The target is a putative inosine-5'-monophosphate dehydrogenase related protein from Pseudomonadota: MPQRTIRDVIRDQHILTTSEESTVRQAVRRMADTRVGAIMVIRGGLLVGIFTERDALNRVLAPGLDPDTTPITLVMTPEPRTVSPERPLGYALHLMHTGGFRHLPVVDNGRPVGMVSVRDALGSELSQFERELDDFEHIATSL

The starting design is a minibinder of 89 residues: SLADRIARAIARAVIANIERLMQLVSYIIPLYGGEKADRVRHERRRLARVRGRLQARLDARDIPVSTAALKGEIADTLDIIANIQDILQ

The two are predicted to dock like this:
Amino acid sequence: MPQRTIRDVIRDQHILTTSEESTVRQAVRRMADTRVGAIMVIRGGLLVGIFTERDALNRVLAPGLDPDTTPITLVMTPEPRTVSPERPLGYALHLMHTGGFRHLPVVDNGRPVGMVSVRDALGSELSQFERELDDFEHIATSL
Amino acid sequence: SLADRIARAIARAVIANIERLMQLVSYIIPLYGGEKADRVRHERRRLARVRGRLQARLDARDIPVSTAALKGEIADTLDIIANIQDILQ
Repeated sequence: MPQRTIRDVIRDQHILTTSEESTVRQAVRRMADTRVGAIMVIRGGLLVGIFTERDALNRVLAPGLDPDTTPITLVMTPEPRTVSPERPLGYALHLMHTGGFRHLPVVDNGRPVGMVSVRDALGSELSQFERELDDFEHIATSL
Repeated sequence: SLADRIARAIARAVIANIERLMQLVSYIIPLYGGEKADRVRHERRRLARVRGRLQARLDARDIPVSTAALKGEIADTLDIIANIQDILQ
């Protein structure tokens, strides 16, 4: 079967971004409101960083930083590893596996166009398998 | 018979889906660690067992593939997928 591309997985995605001038408070509020585990930090439409729930725990809460006064750029991962939407989904999963991270920004000429999470990529694939198996079950019932 | 040929084609397609699914879930096991990884490993073992049973039926070329058995293996695979989806929530 042909391997799905990253573009296929992110096609209808609403990406979550915040400006590099943002505070941690502003970023985490948006993450909570959208229930997304990572937010991309941008400058002039270009990706400059990523900030995750794990970063909020390890770099903000545990050290006792004030989210209302801490700039996001102080605690984000700058210049994160990224991937092109044209790459196979398996490549993104391989990168996240080998790098030990669970979120991978998708960029096109430096511009964020999506984000692959392990959960979303597998959830999308699992739903596709489920639909195919449902079809097979219906055919088998007709035999 | 036509029915048996279709049942065998479905069995091969389900096996192919299981193999892709097993590869895919193997990537998540080290990313989650701990209890979630153990739960996914359990489901991966279930996938391997479904694959083995389907392959054994295909290997028995002189015995028609039971449509009831085939539907049972599909139902087991769907249950496994549902369990993996719950783990990922």

The site is largely helical. Binder helices 1 and 3 lie along a hydrophobic stripe formed by target Leu122, Leu126, Phe129, Leu133 and Phe136, which is bordered by acidic residues, and the end of helix 1 reaches a patch around target His97. All structures and binding outcomes described here come from computation rather than experiment.

The complex with the I28V/T77L mutant is predicted to be about as tight as the starting one. Binder Val28 keeps target Val118 but loses Leu122, while binder Leu77 meets target Leu133 as the threonine does. This pair is set aside, as is any that brings no gain.

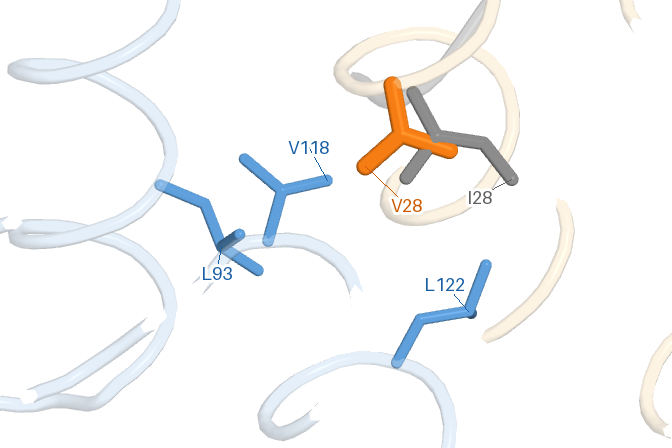
I28V is shown near target Leu93, Val118 and Leu122, with the old side chain gray, the new one orange and target residues blue. Here and below, any dashes link polar atoms that lie close in one sampled model; the text goes by what most predictions agree on, which may be fewer bonds.

Predicted affinity following A7V/I10V is essentially unchanged. In binder helix 1, Val7 gains contact with target Leu143, while the shortened residue 10 gives up target Ala140 but retains Phe136 and Ile139. The gain and loss may offset each other.

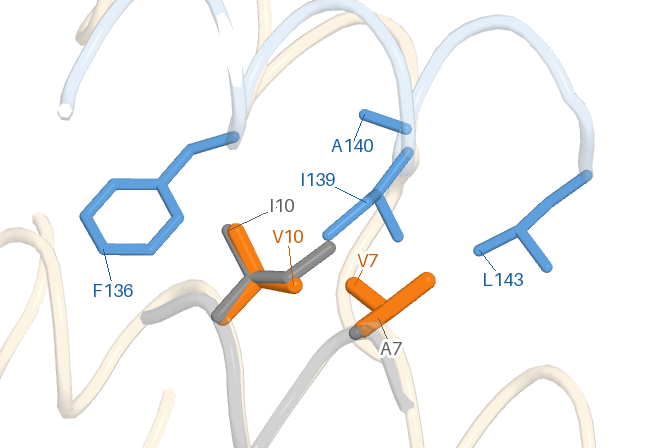
A7V and I10V are shown with target Phe136, Ile139, Ala140 and Leu143.

With Y27L/L78T, the binder is expected to hold the target much as the starting design does. Binder Leu27 loses the ring's contacts with target Leu93 and His94 but stays against His97, adding a backbone hydrogen bond. In helix 3, Thr78 leaves target Glu130 and only grazes Leu133.

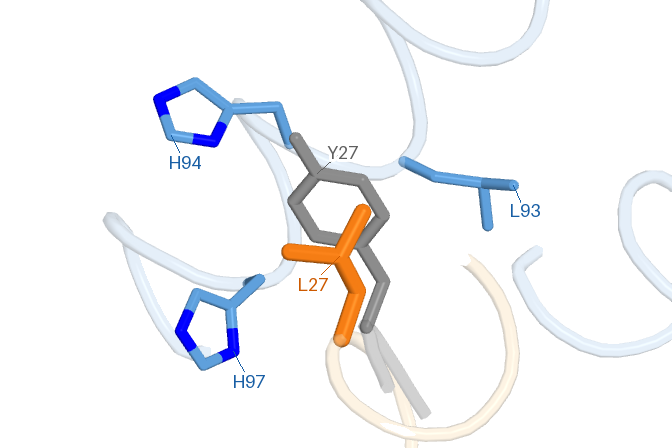
Y27L is shown beside target Leu93, His94 and His97.

For A3Y/I6K, modelled binding holds steady. Near the binder's N-terminus, Tyr3 rests on target Leu143, which alanine scarcely reaches, and Lys6 preserves the isoleucine's contact with that residue, plausibly through its aliphatic stem.

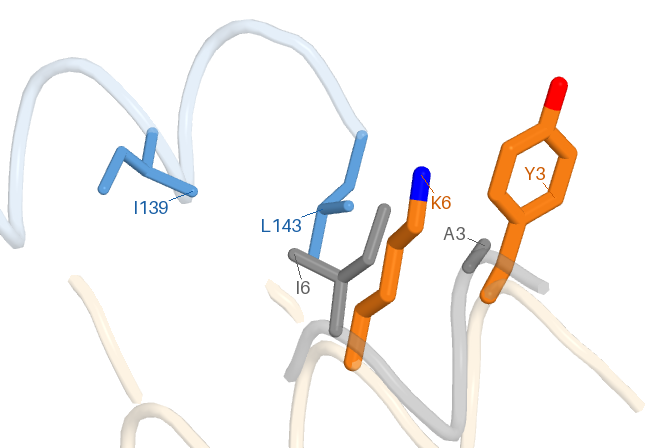
A3Y and I6K are shown near target Ile139 and Leu143.

I28V/I81L has no appreciable effect on predicted binding. Here binder Val28 keeps target Leu122 rather than Val118. In helix 3, Leu81 covers target Leu126, Phe129 and Glu130 just as isoleucine does, suggesting that either branching pattern fits.

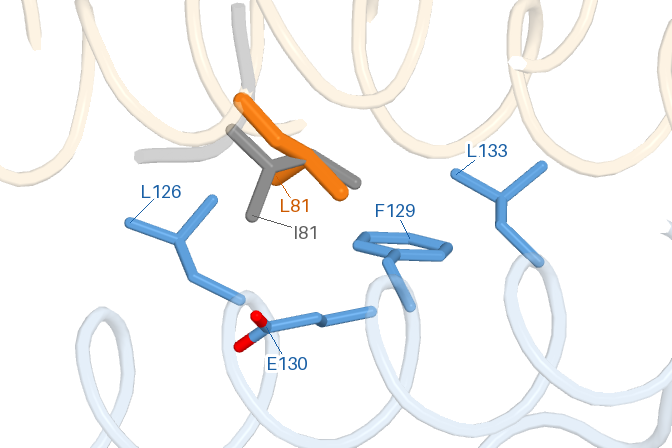
I81L is shown against target Leu126, Phe129, Glu130 and Leu133.

The I74F/I81L complex is computed to be about as tight as that of the starting design, still the best design so far. Binder Phe74 meets the same target residues as isoleucine, Leu133, Phe136 and Glu137, and binder Leu81 again keeps its partners. The larger ring appears to be accommodated without benefit.

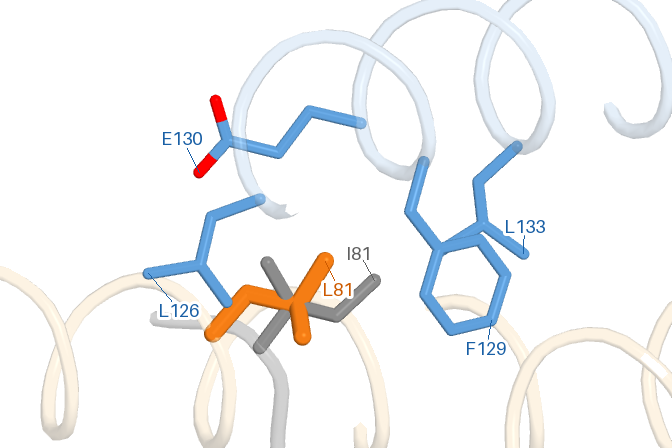
I81L is shown in this mutant with target Leu126, Phe129, Glu130 and Leu133.

Predicted affinity following L24R/T67I is far lower. Binder Leu24 lies against target Leu122 and Glu125. Arginine loses the former, instead touching target Leu93, forming a salt bridge with Glu125 and hydrogen bonding to the Ala121 backbone. In helix 3, Ile67 gains target Phe136. The pose shifts, moving binder Ile10 from target Ile139 and Ala140 toward Phe129 and Leu133. A charge on the hydrophobic face may disturb the fit, although either replacement could be responsible.

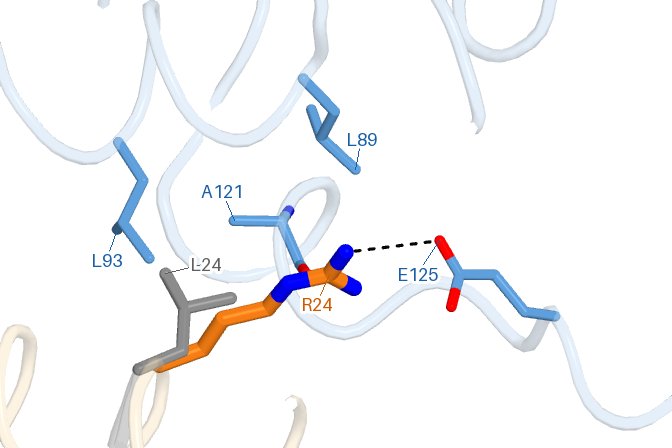
L24R is shown near target Leu89, Leu93, Ala121 and Glu125, with the old binder laid onto the new pose.

With L31V/T77S, the binder is expected to match the best design so far. Binder Val31 trades target Gly100 for Arg102 and makes backbone hydrogen bonds to Arg54 and Arg102, while the small binder Ser77 nearly loses touch with target Leu133.

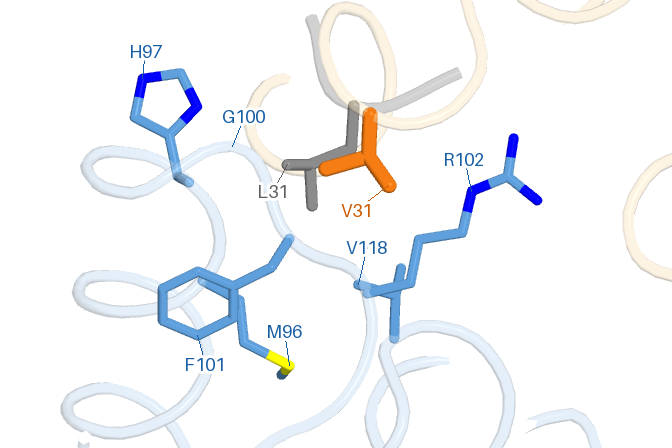
L31V is shown with target Gly100, Phe101, Arg102, Val118 and their neighbours.

For I6T/L78Q, computed binding stays level. Binder Thr6 still touches target Leu143. Binder Gln78 retains target Leu133 and exchanges contact with Glu130 for a hydrogen bond to Asp134, suggesting that this position beside the acidic border tolerates polar groups.

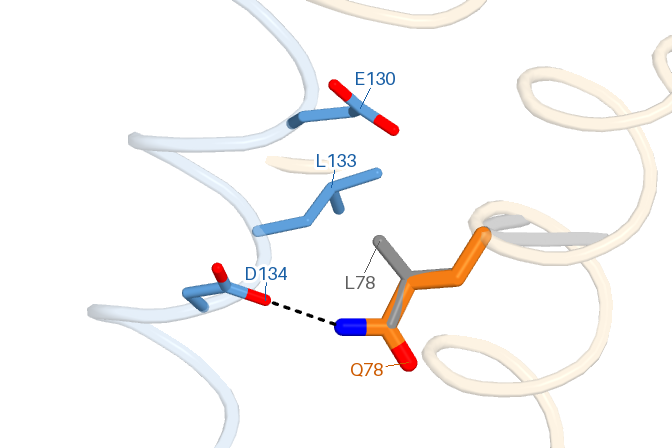
L78Q is shown beside target Glu130, Leu133 and Asp134.

Y27W/I28V improves predicted binding and becomes the best design so far. Binder Trp27 keeps the tyrosine's contacts with target Leu93, His94 and His97 and adds a backbone hydrogen bond to His97, while binder Val28 retains both target Val118 and Leu122. Since I28V brings no gain in its earlier pairings, the broad indole is the likelier cause, though it is not tested alone. The hydrogen bond seems an insufficient explanation, because Leu27 makes it too.

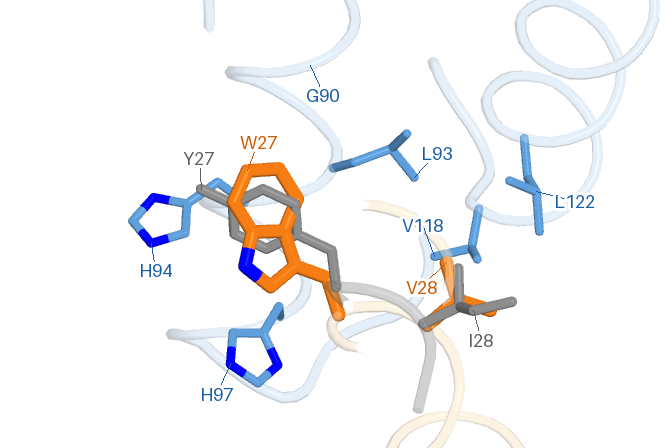
Y27W and I28V are shown with target Leu93, His94, His97, Val118 and Leu122.

On this background, the A7Q/N17R complex is predicted to be tighter still, and both replacements are carried forward. In helix 1, Arg17 stays against target Phe129 and turns the asparagine's hydrogen bond with target Glu132 into a salt bridge. Binder Gln7 reaches target Leu143, which alanine only brushes. Charge pairing at the acidic border and added packing may both contribute.

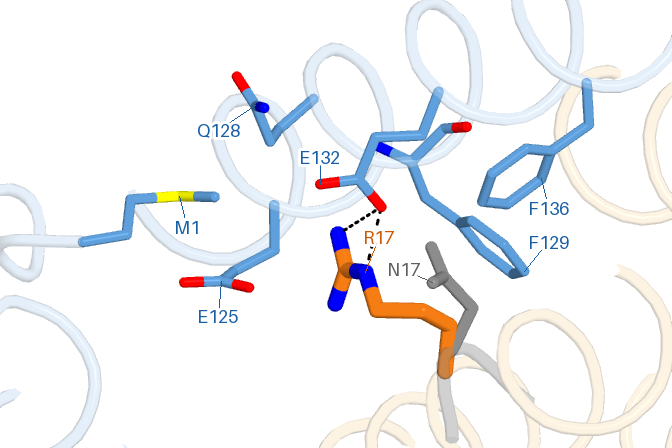
N17R is shown among target residues including Phe129, Glu132 and Phe136.

Computed affinity following W27H/Q89D is far lower. Binder His27 hardly reaches target Leu93 and His97 and loses His94. At the binder's C-terminus, Asp89 loses the glutamine's backbone hydrogen bond to target Arg119. Because leucine is tolerated at position 27, any cost of histidine may reflect polarity as much as size, and Asp89 may share the blame.

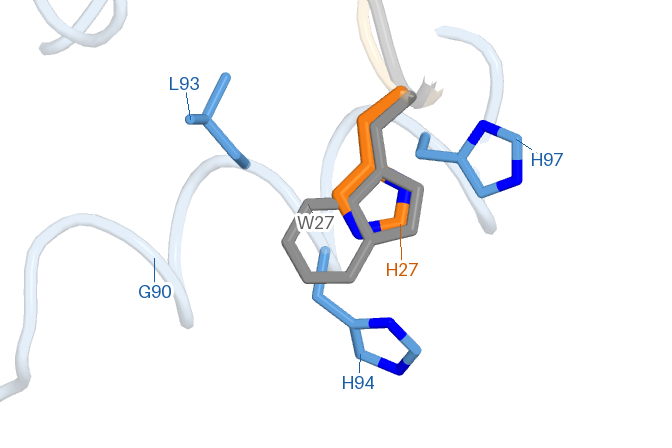
W27H is shown beside target Gly90, Leu93, His94 and His97.

With V40F/T77F, the binder is expected to hold the target more tightly, and both replacements are kept. Position 40 in binder helix 2 has no stable target contact before or after. Binder Phe77 lies on target Leu133, whereas threonine in this background also touches Phe129, so the direct contacts do not explain the gain. An indirect effect is possible, as binder Ile10, Arg17 and Arg20 pick up target Ala140, Phe136 and Phe129, respectively, although other contacts are lost.

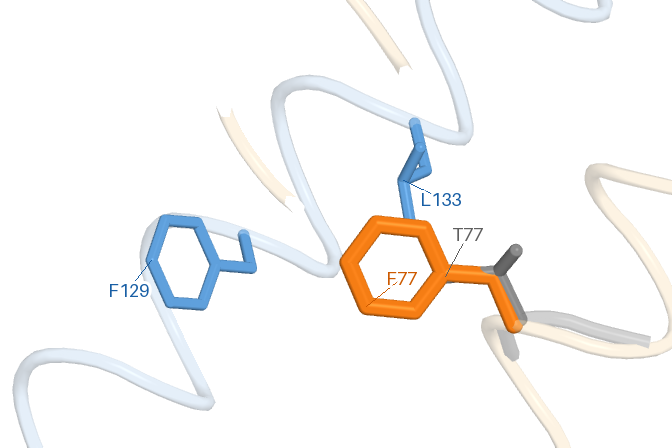
T77F is shown with target Phe129 and Leu133.

For Q85L/L88M, modelled binding deteriorates. Near the end of helix 3, Leu85 keeps target Leu126 but cannot form the glutamine's hydrogen bond to target Glu130. Binder Met88 preserves the leucine's contacts and adds target Val118. The lost polar bond, or the greater flexibility of methionine, may outweigh that addition.

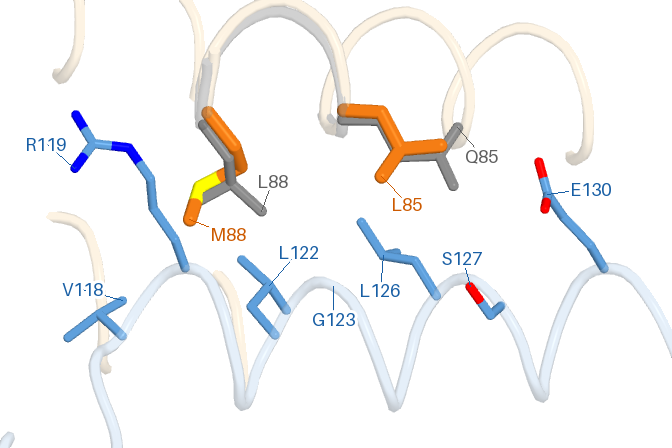
Q85L and L88M are shown with target Val118, Arg119, Leu122, Leu126 and Glu130.

I10L/L31Y weakens predicted binding. Binder Leu10 keeps the isoleucine's partners. Binder Tyr31 gives up packing against target Met96 and Gly100, lying instead on Phe101, Arg102 and Val118 and hydrogen bonding to the Met96 and Phe101 backbones. Neighbouring binder Tyr32 loses target Arg102 and Val118, which suggests that the new ring displaces it.

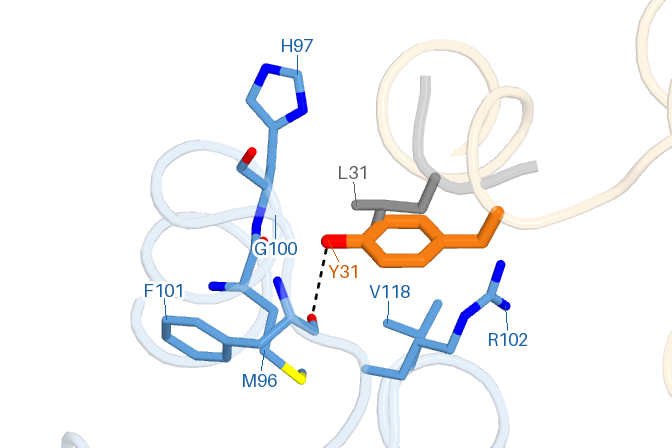
L31Y is shown among target Met96, Gly100, Phe101, Arg102 and Val118.

The V28M/Y32Q complex is predicted to be far looser than that of the best design so far. Binder Met28 still meets target Val118 and Leu122, but Gln32, in the loop after helix 1, loses the tyrosine's contact with target Val118 and only skims Arg102. Binder Leu31 also loses target Met96 and Phe101. Removal of the ring, crowding by methionine, or both may unseat this end of the helix.

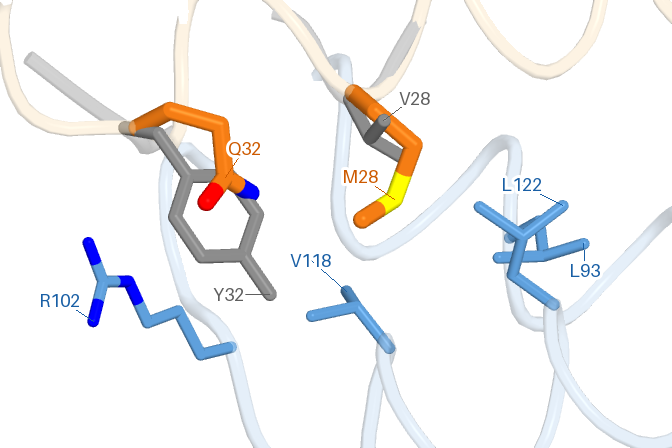
V28M and Y32Q are shown with target Leu93, Arg102, Val118 and Leu122.

The best design overall, A7Q/N17R/Y27W/I28V/V40F/T77F, has a confidently modelled interface and is predicted to bind far better than the start: SLADRIQRAIARAVIARIERLMQLVSWVIPLYGGEKADRFRHERRRLARVRGRLQARLDARDIPVSTAALKGEIADFLDIIANIQDILQ

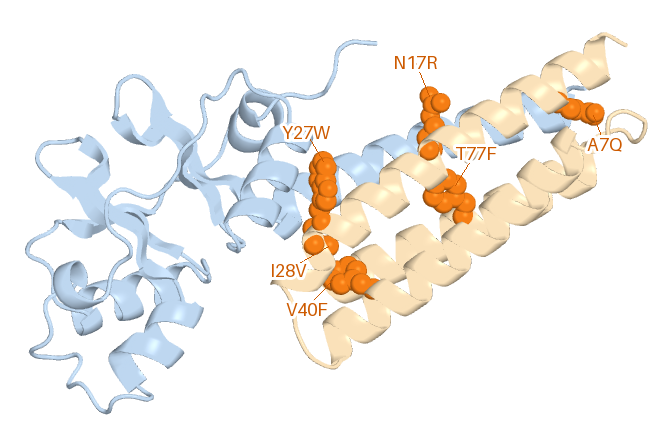
The final complex is shown with the target pale blue, the binder pale orange and the side chains that differ from the start as orange spheres.

The predictions favor a binder that covers the target's stripe from Leu122 to Phe136 with hydrophobic side chains, here at binder positions 10, 14, 21, 24, 28, 74, 77, 81, 84 and 88. Along its border they favor polar partners, with binder Arg17 facing target Glu132 and binder Gln85 facing target Glu130. Around target His97, Arg102 and Val118, the preferred binder combination is a broad Trp27, a compact Val28, an aliphatic Leu31 and an aromatic Tyr32. Binder Gln7 and Phe40 accompany gains, while positions 6 and 78 tolerate polar residues. Since replacements come in pairs, individual liabilities remain inferences, but the predictions argue against a charge at binder position 24, histidine at 27, a bulky ring at 31, and loss of either the ring at 32 or the hydrogen-bonding side chain at 85.